# Mutating a minibinder against tRNA 2-thiouridine synthesizing protein C

A phenylalanine at the end of a target helix stands out in this site, with side chains from two binder helices gathered around its ring. The target is tRNA 2-thiouridine synthesizing protein C from Marinagarivorans, and the binder is a 65-residue minibinder. All structures and binding effects here are computed predictions, not experimental findings.

Target sequence, possibly one domain of the protein: MQPCDLLFIFRHSPYGSSLGREGLEAALAAGAFEQNMAILFLDDGVFQLISNQAAEAIQRKSHQKMSAALPLFGIDTLYAASDSLKARNLDADATTLDVQLLSTDEIRTLMNSAKTVLSF

Starting binder: SPEEDEKLFKKLREVAEKKHKVLFGEPTEEEEKELDEIVRRHLEKGKRLGLSPIEILLGVFRAIQ

Predicted structure:
Amino acid sequence: MQPCDLLFIFRHSPYGSSLGREGLEAALAAGAFEQNMAILFLDDGVFQLISNQAAEAIQRKSHQKMSAALPLFGIDTLYAASDSLKARNLDADATTLDVQLLSTDEIRTLMNSAKTVLSF
Amino acid sequence: SPEEDEKLFKKLREVAEKKHKVLFGEPTEEEEKELDEIVRRHLEKGKRLGLSPIEILLGVFRAIQ
């Protein structure tokens, strides 16, 4: 794991609230201003990594498009909590983004080493 | 400073166009003018309110939907 200045923690699914979108927008803005940053998908935030084929797609399609744009905004360091995926029966090999899986101990180290942590 | 303002405008406009392209593809001529106006409006408001460049960009981002 690389130390970072700014760690974004995404804790909410892309459904049902604006927090997933707000967090993603804030991270893209930070990336556009070339901050040394990383994103951790934790808890229900791991649902942001899963493709959904349901018909209820318009708002979700926009979120997936913007998530796929993370590298265009200079954001390459993406983590996901292994235990959060497992607890939700989600396949770590089928995530829509290239993430590095972290254990609970690695997450603790990451959070302790970041200068600033922002949770969404 | 006028130099810093122009630099910030260019950065905000570049990033606004990136978001537009991700969501909607290449902007039309009319959409280019809309992007200019969105950025100009939020830059002016942000300066009045003392917002940081990142806070101004967040306003621009939310206007592009």

That phenylalanine, Phe33, touches Leu8 and Lys11 of binder helix 1 and Pro53, Ile54 and Leu57 of helix 3. Helix 1 continues across target Phe73, Ala69 and Met66, while binder Lys19 and Arg62 form salt bridges with target Glu25. Each mutant is made from and compared with the working design, the best so far.

## 1. K18L+E44A

The predicted effect of K18L+E44A is strongly positive. In helix 1, Lys18 touches target Phe73 and hydrogen-bonds to the backbone of Leu72; Leu18 trades that bond for packing against both residues. Binder Phe61 also gains contact with target Ala29. Position 44, in helix 2, has no lasting target contact before or after. Leucine's fit to a nonpolar patch is the likelier cause, though neither mutation is tested alone. Both enter the working design.

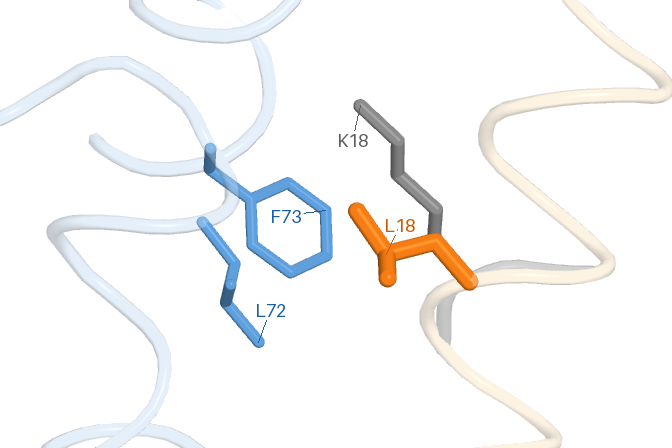
K18L beside target Leu72 and Phe73, with the old side chain gray, the new one orange and target residues blue. Here and below, any dashes link polar atoms that lie close in one sampled model; the text goes by what most predictions agree on, which may be fewer bonds.

## 2. K11I+I54V

K11I+I54V is expected to be a much weaker binder. Lys11 and Ile54 both touch target Phe33, and Lys11 hydrogen-bonds to the backbone of target Ala32. The mutant cannot be placed reliably on the target. Losing the lysine's bond, shortening residue 54, or both could be responsible.

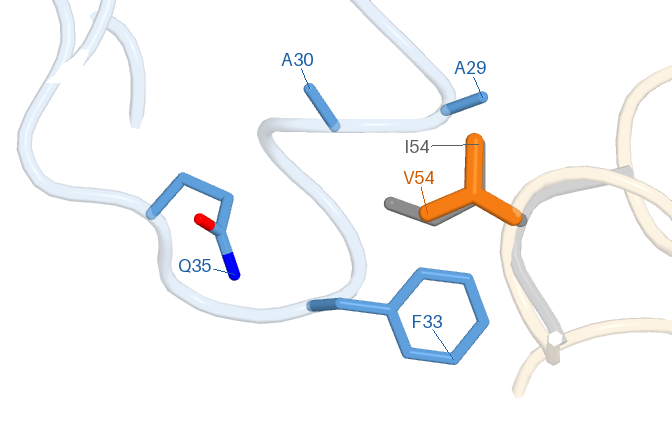
I54V near target Ala29, Ala30, Phe33 and Gln35.

## 3. V22F

V22F is predicted to be severely damaging. Val22, late in helix 1, nestles against target Lys65, Met66 and Ala69. With phenylalanine no dependable complex emerges, suggesting that the ring is too large for this spot.

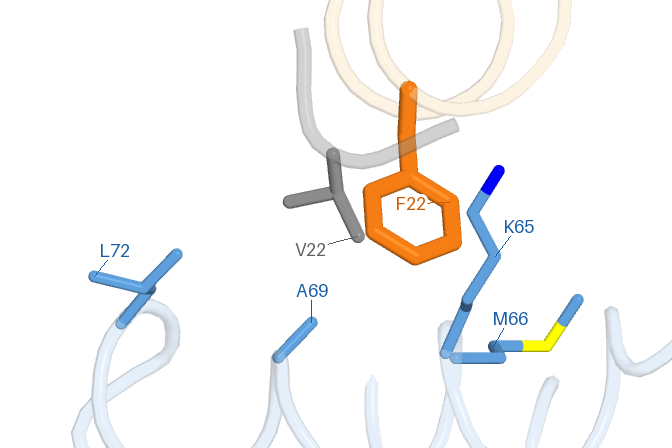
V22F with target Lys65, Met66, Ala69 and Leu72.

## 4. L8F+L18F

For L8F+L18F, the predicted effect is strongly negative. Leu8 meets target Phe33, and Leu18 meets target Leu72 and Phe73, but the mutant's binding mode is uncertain. Both positions stay hydrophobic, so size or shape at either may be the problem.

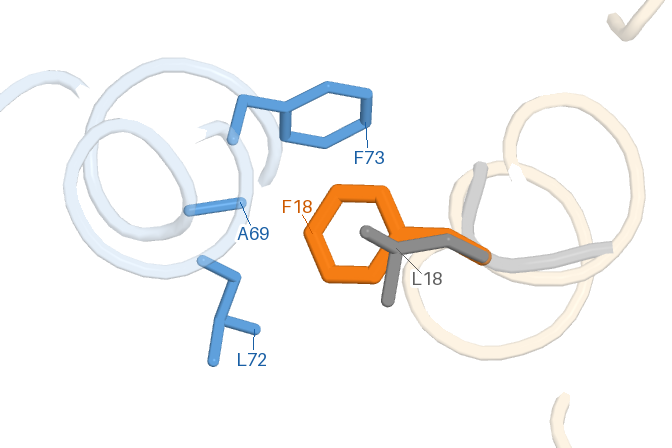
L18F overlaid on the earlier design's pose, near target Ala69, Leu72 and Phe73.

## 5. L23K

A much weaker binder is expected from L23K. Leu23, in helix 1, lies against target Ser62, Lys65 and Met66, and its backbone hydrogen-bonds to Lys65. Lysine only grazes these residues, and binder Leu58 loses contact with target Ala29. Poorer packing and a positive charge near Lys65 are plausible causes.

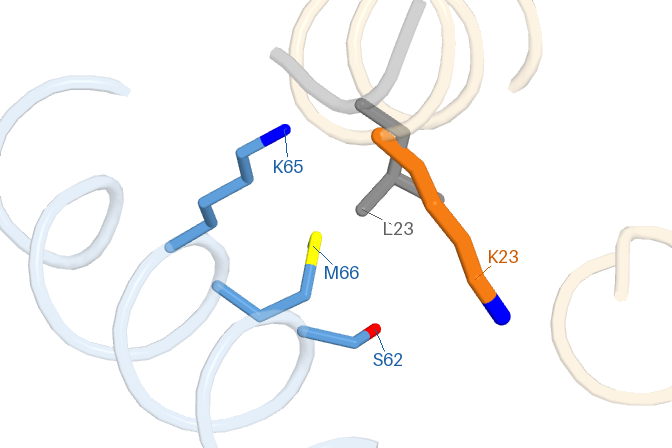
L23K beside target Ser62, Lys65 and Met66.

## 6. V15F+K19N

V15F+K19N is predicted to be highly damaging. Along helix 1 of the working design, Val15 touches target Ala32 and Phe73, and Lys19 rests on target Met66. The mutant has no trustworthy placement. Crowding at 15 and lost reach at 19 are both possible and cannot be separated.

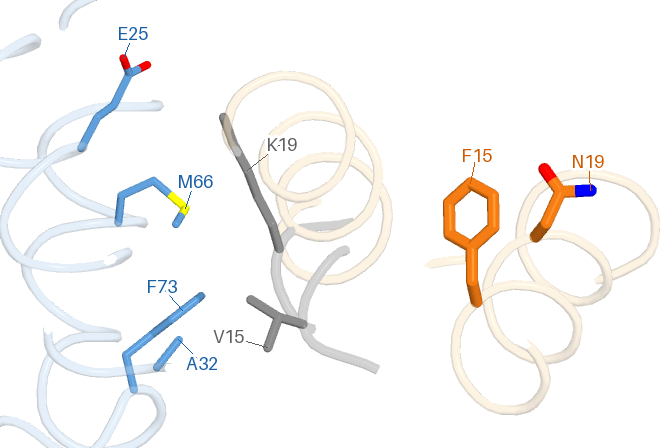
V15F+K19N superposed on the earlier design's pose, with target Glu25, Ala32, Met66 and Phe73.

## 7. L8R

L8R has a negative predicted effect. Leu8 helps cover target Phe33, whereas arginine makes no persistent target contact. The charged side chain probably prefers solvent, leaving the ring less enclosed.

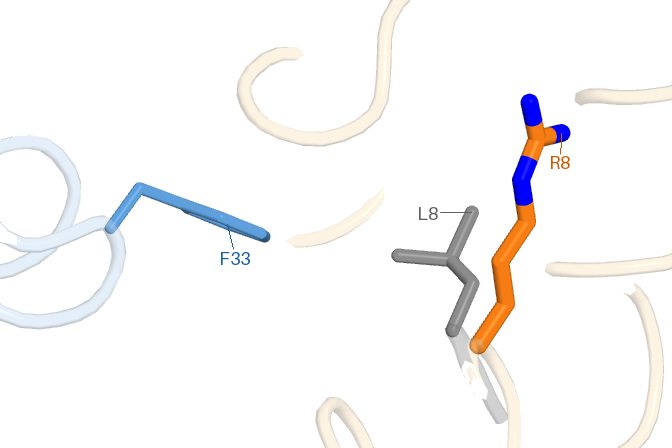
L8R and target Phe33.

## 8. I54Q

I54Q is expected to be a weaker binder. Glutamine still touches target Phe33, but binder Phe61 loses target Ala29. Binder Arg62 gains a salt bridge to target Glu25 while approaching the like-charged target Arg21. A polar amide may be a poorer partner for the ring than isoleucine, even with contact preserved.

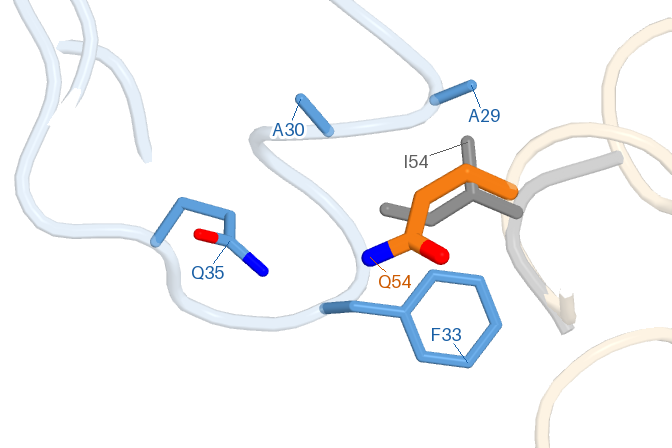
I54Q among target Ala29, Ala30, Phe33 and Gln35.

## 9. I54K

The predicted effect of I54K is strongly negative. Lysine keeps the contact with target Phe33, adds Ala30 and Gln35, and hydrogen-bonds to Gln35, while binder Phe61 loses target Ala29. The added contacts do not explain the result; placing a charge in largely nonpolar surroundings may cost more than they return.

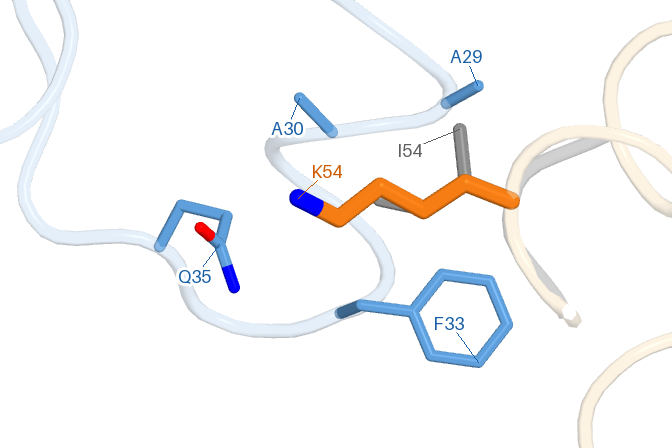
I54K with target Ala29, Ala30, Phe33 and Gln35.

## 10. L23A+L57N

L23A+L57N is predicted to be very damaging. Leu23 covers the target around Met66, and Leu57 lies on target Ala29 and Phe33. No convincing complex is found for the mutant. It removes hydrophobic bulk from two separate patches, and either loss might suffice.

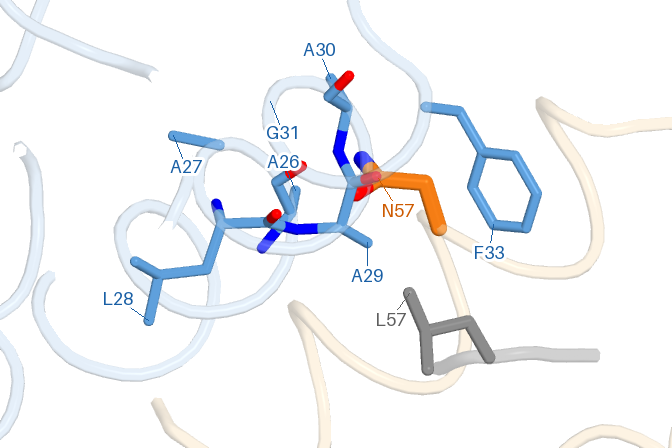
L57N laid onto the earlier design's pose, near target residues including Ala29, Ala30 and Phe33.

## 11. V22I

V22I is predicted to be tolerated, with essentially no change. Isoleucine keeps valine's contacts with target Lys65, Met66 and Ala69 and also reaches Phe73, but the backbone hydrogen bond from binder Leu23 to Lys65 disappears. Gain and loss may cancel. The working design keeps Val22.

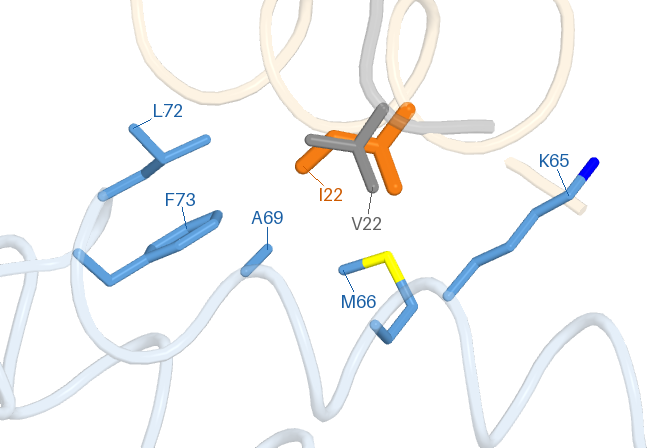
V22I beside target Lys65, Met66, Ala69, Leu72 and Phe73.

## 12. V22Y

V22Y is expected to be a far weaker binder. Valine's fit against target Lys65, Met66 and Ala69 gives way to an unresolved binding mode. Together with V22F and V22I, this suggests room for an extra carbon but not an aromatic ring.

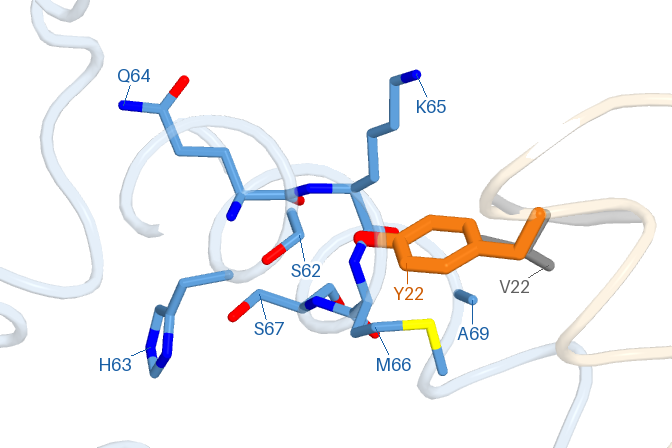
V22Y overlaid on the earlier design's pose, with target residues including Ser62, Lys65, Met66 and Ala69.

## 13. L57E

L57E has a strongly negative predicted effect. Leu57 sits against target Ala29 and Phe33, and with glutamate the binder finds no reliable position. Neither target side chain can hydrogen-bond to a carboxylate, so burying one here is probably costly.

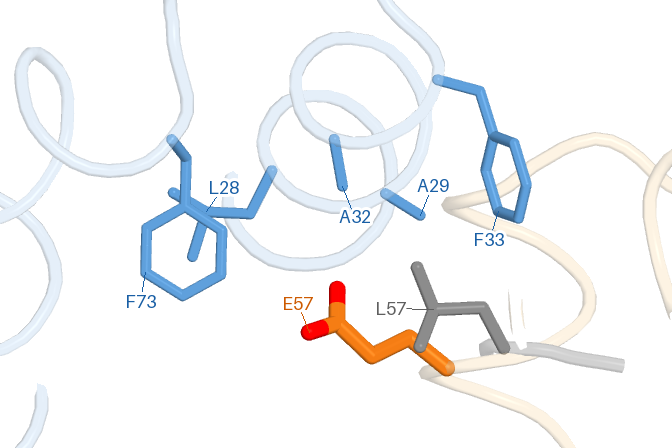
L57E superposed on the earlier design's pose, near target Leu28, Ala29, Ala32, Phe33 and Phe73.

## 14. L23Y

L23Y is predicted to be advantageous. Tyrosine keeps target Met66 and reaches Lys61, giving up leucine's contacts with Ser62 and Lys65. Binder Phe24 now meets target Arg60 and Lys61, and binder Ile54 gains target Gln35, although binder Phe61 loses target Phe73. A ring with a polar tip may suit this border between methionine and a charged loop, and may help the binder settle against that loop. Tyr23 joins the working design.

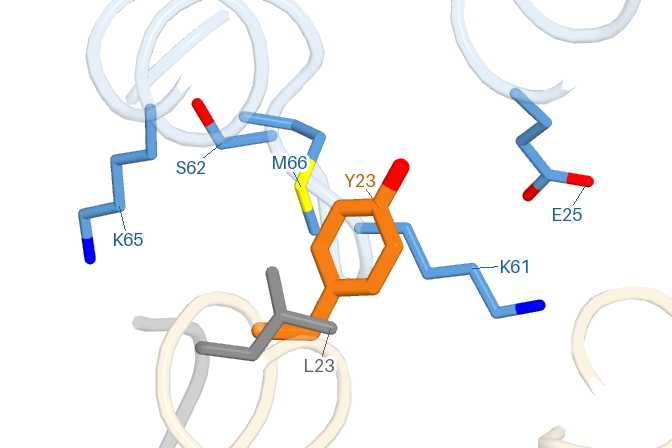
L23Y with target Glu25, Lys61, Ser62, Lys65 and Met66.

## 15. I54K

On the updated working design, I54K is expected to give a much weaker binder. Ile54 here contacts target Ala29, Ala30, Phe33 and Gln35, and the lysine mutant cannot be positioned with confidence. A penalty in both backgrounds supports the idea that this patch disfavors a buried charge.

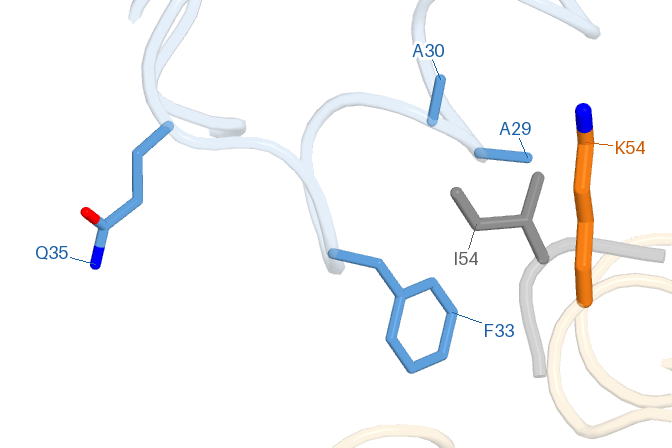
I54K near target Ala29, Ala30, Phe33 and Gln35.

## 16. V22F+I54G

The predicted effect of V22F+I54G is strongly negative. Val22 normally sits by target Met66 and Ile54 by target Phe33, but this mutant has no well-defined complex. V22F is already damaging alone in the earlier background, so the cost of removing the side chain at 54 is unknown.

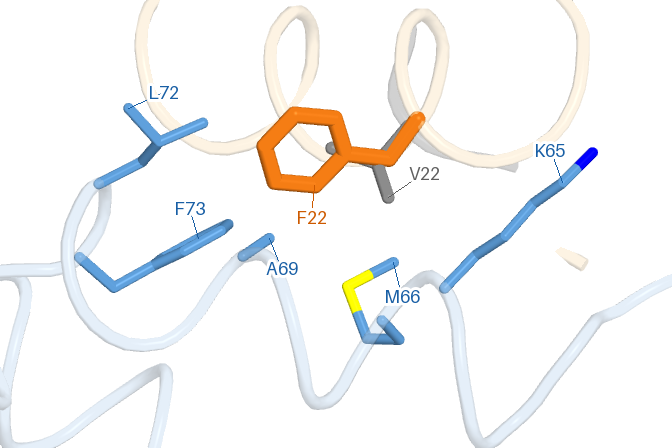
V22F laid onto the earlier design's pose, beside target Lys65, Met66, Ala69, Leu72 and Phe73.

## 17. L58F

L58F is predicted to be severely damaging. Leu58, in helix 3, rests against target Glu25, and phenylalanine leaves the binding geometry uncertain. The rigid ring may not fit so close to the target helix.

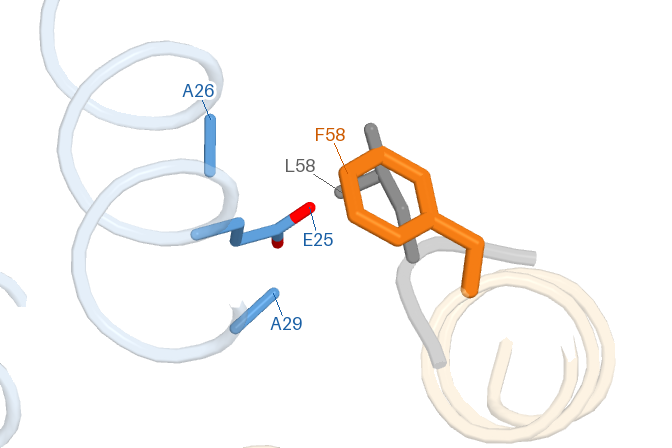
L58F next to target Glu25, Ala26 and Ala29.

## The final design and what the predictions favor

The best design overall carries K18L+L23Y+E44A and is expected to be a much stronger binder than the start, with a confidently modelled interface.

Final binder: SPEEDEKLFKKLREVAELKHKVYFGEPTEEEEKELDEIVRRHLAKGKRLGLSPIEILLGVFRAIQ

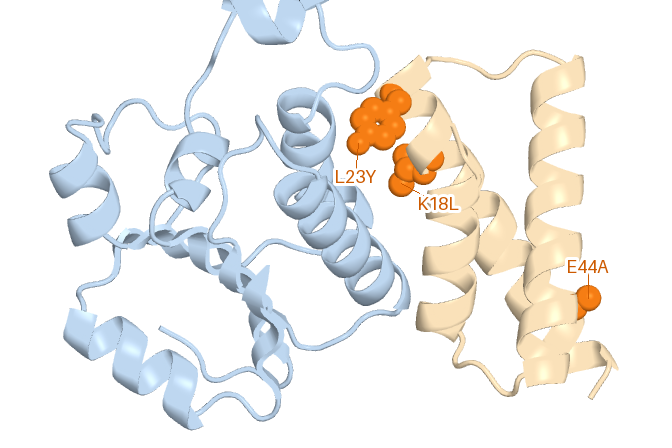
The final complex, with the target pale blue, the binder pale orange and side chains that differ from the start as orange spheres.

The predictions favor a nonpolar collar around target Phe33, built from binder Leu8, Leu12, Pro53, Ile54 and Leu57. Beside it, binder Val15 and Leu18 cover target Phe73, and Phe61 lies on target Glu25, Leu28 and Ala29. Position 22 calls for a compact aliphatic side chain, valine or isoleucine. At 23, tyrosine is preferred to leucine, and with Phe24 it engages the target loop at Arg60 and Lys61.

Polar contacts complete the modelled interface: binder Lys11 pairs with target Glu34 and binder Lys19 with target Glu25, though neither lysine is mutated alone. The predictions argue against charged or polar replacements around target Phe33 (binder positions 8, 54 and 57), lysine at 23, and aromatic rings at 22 or 58.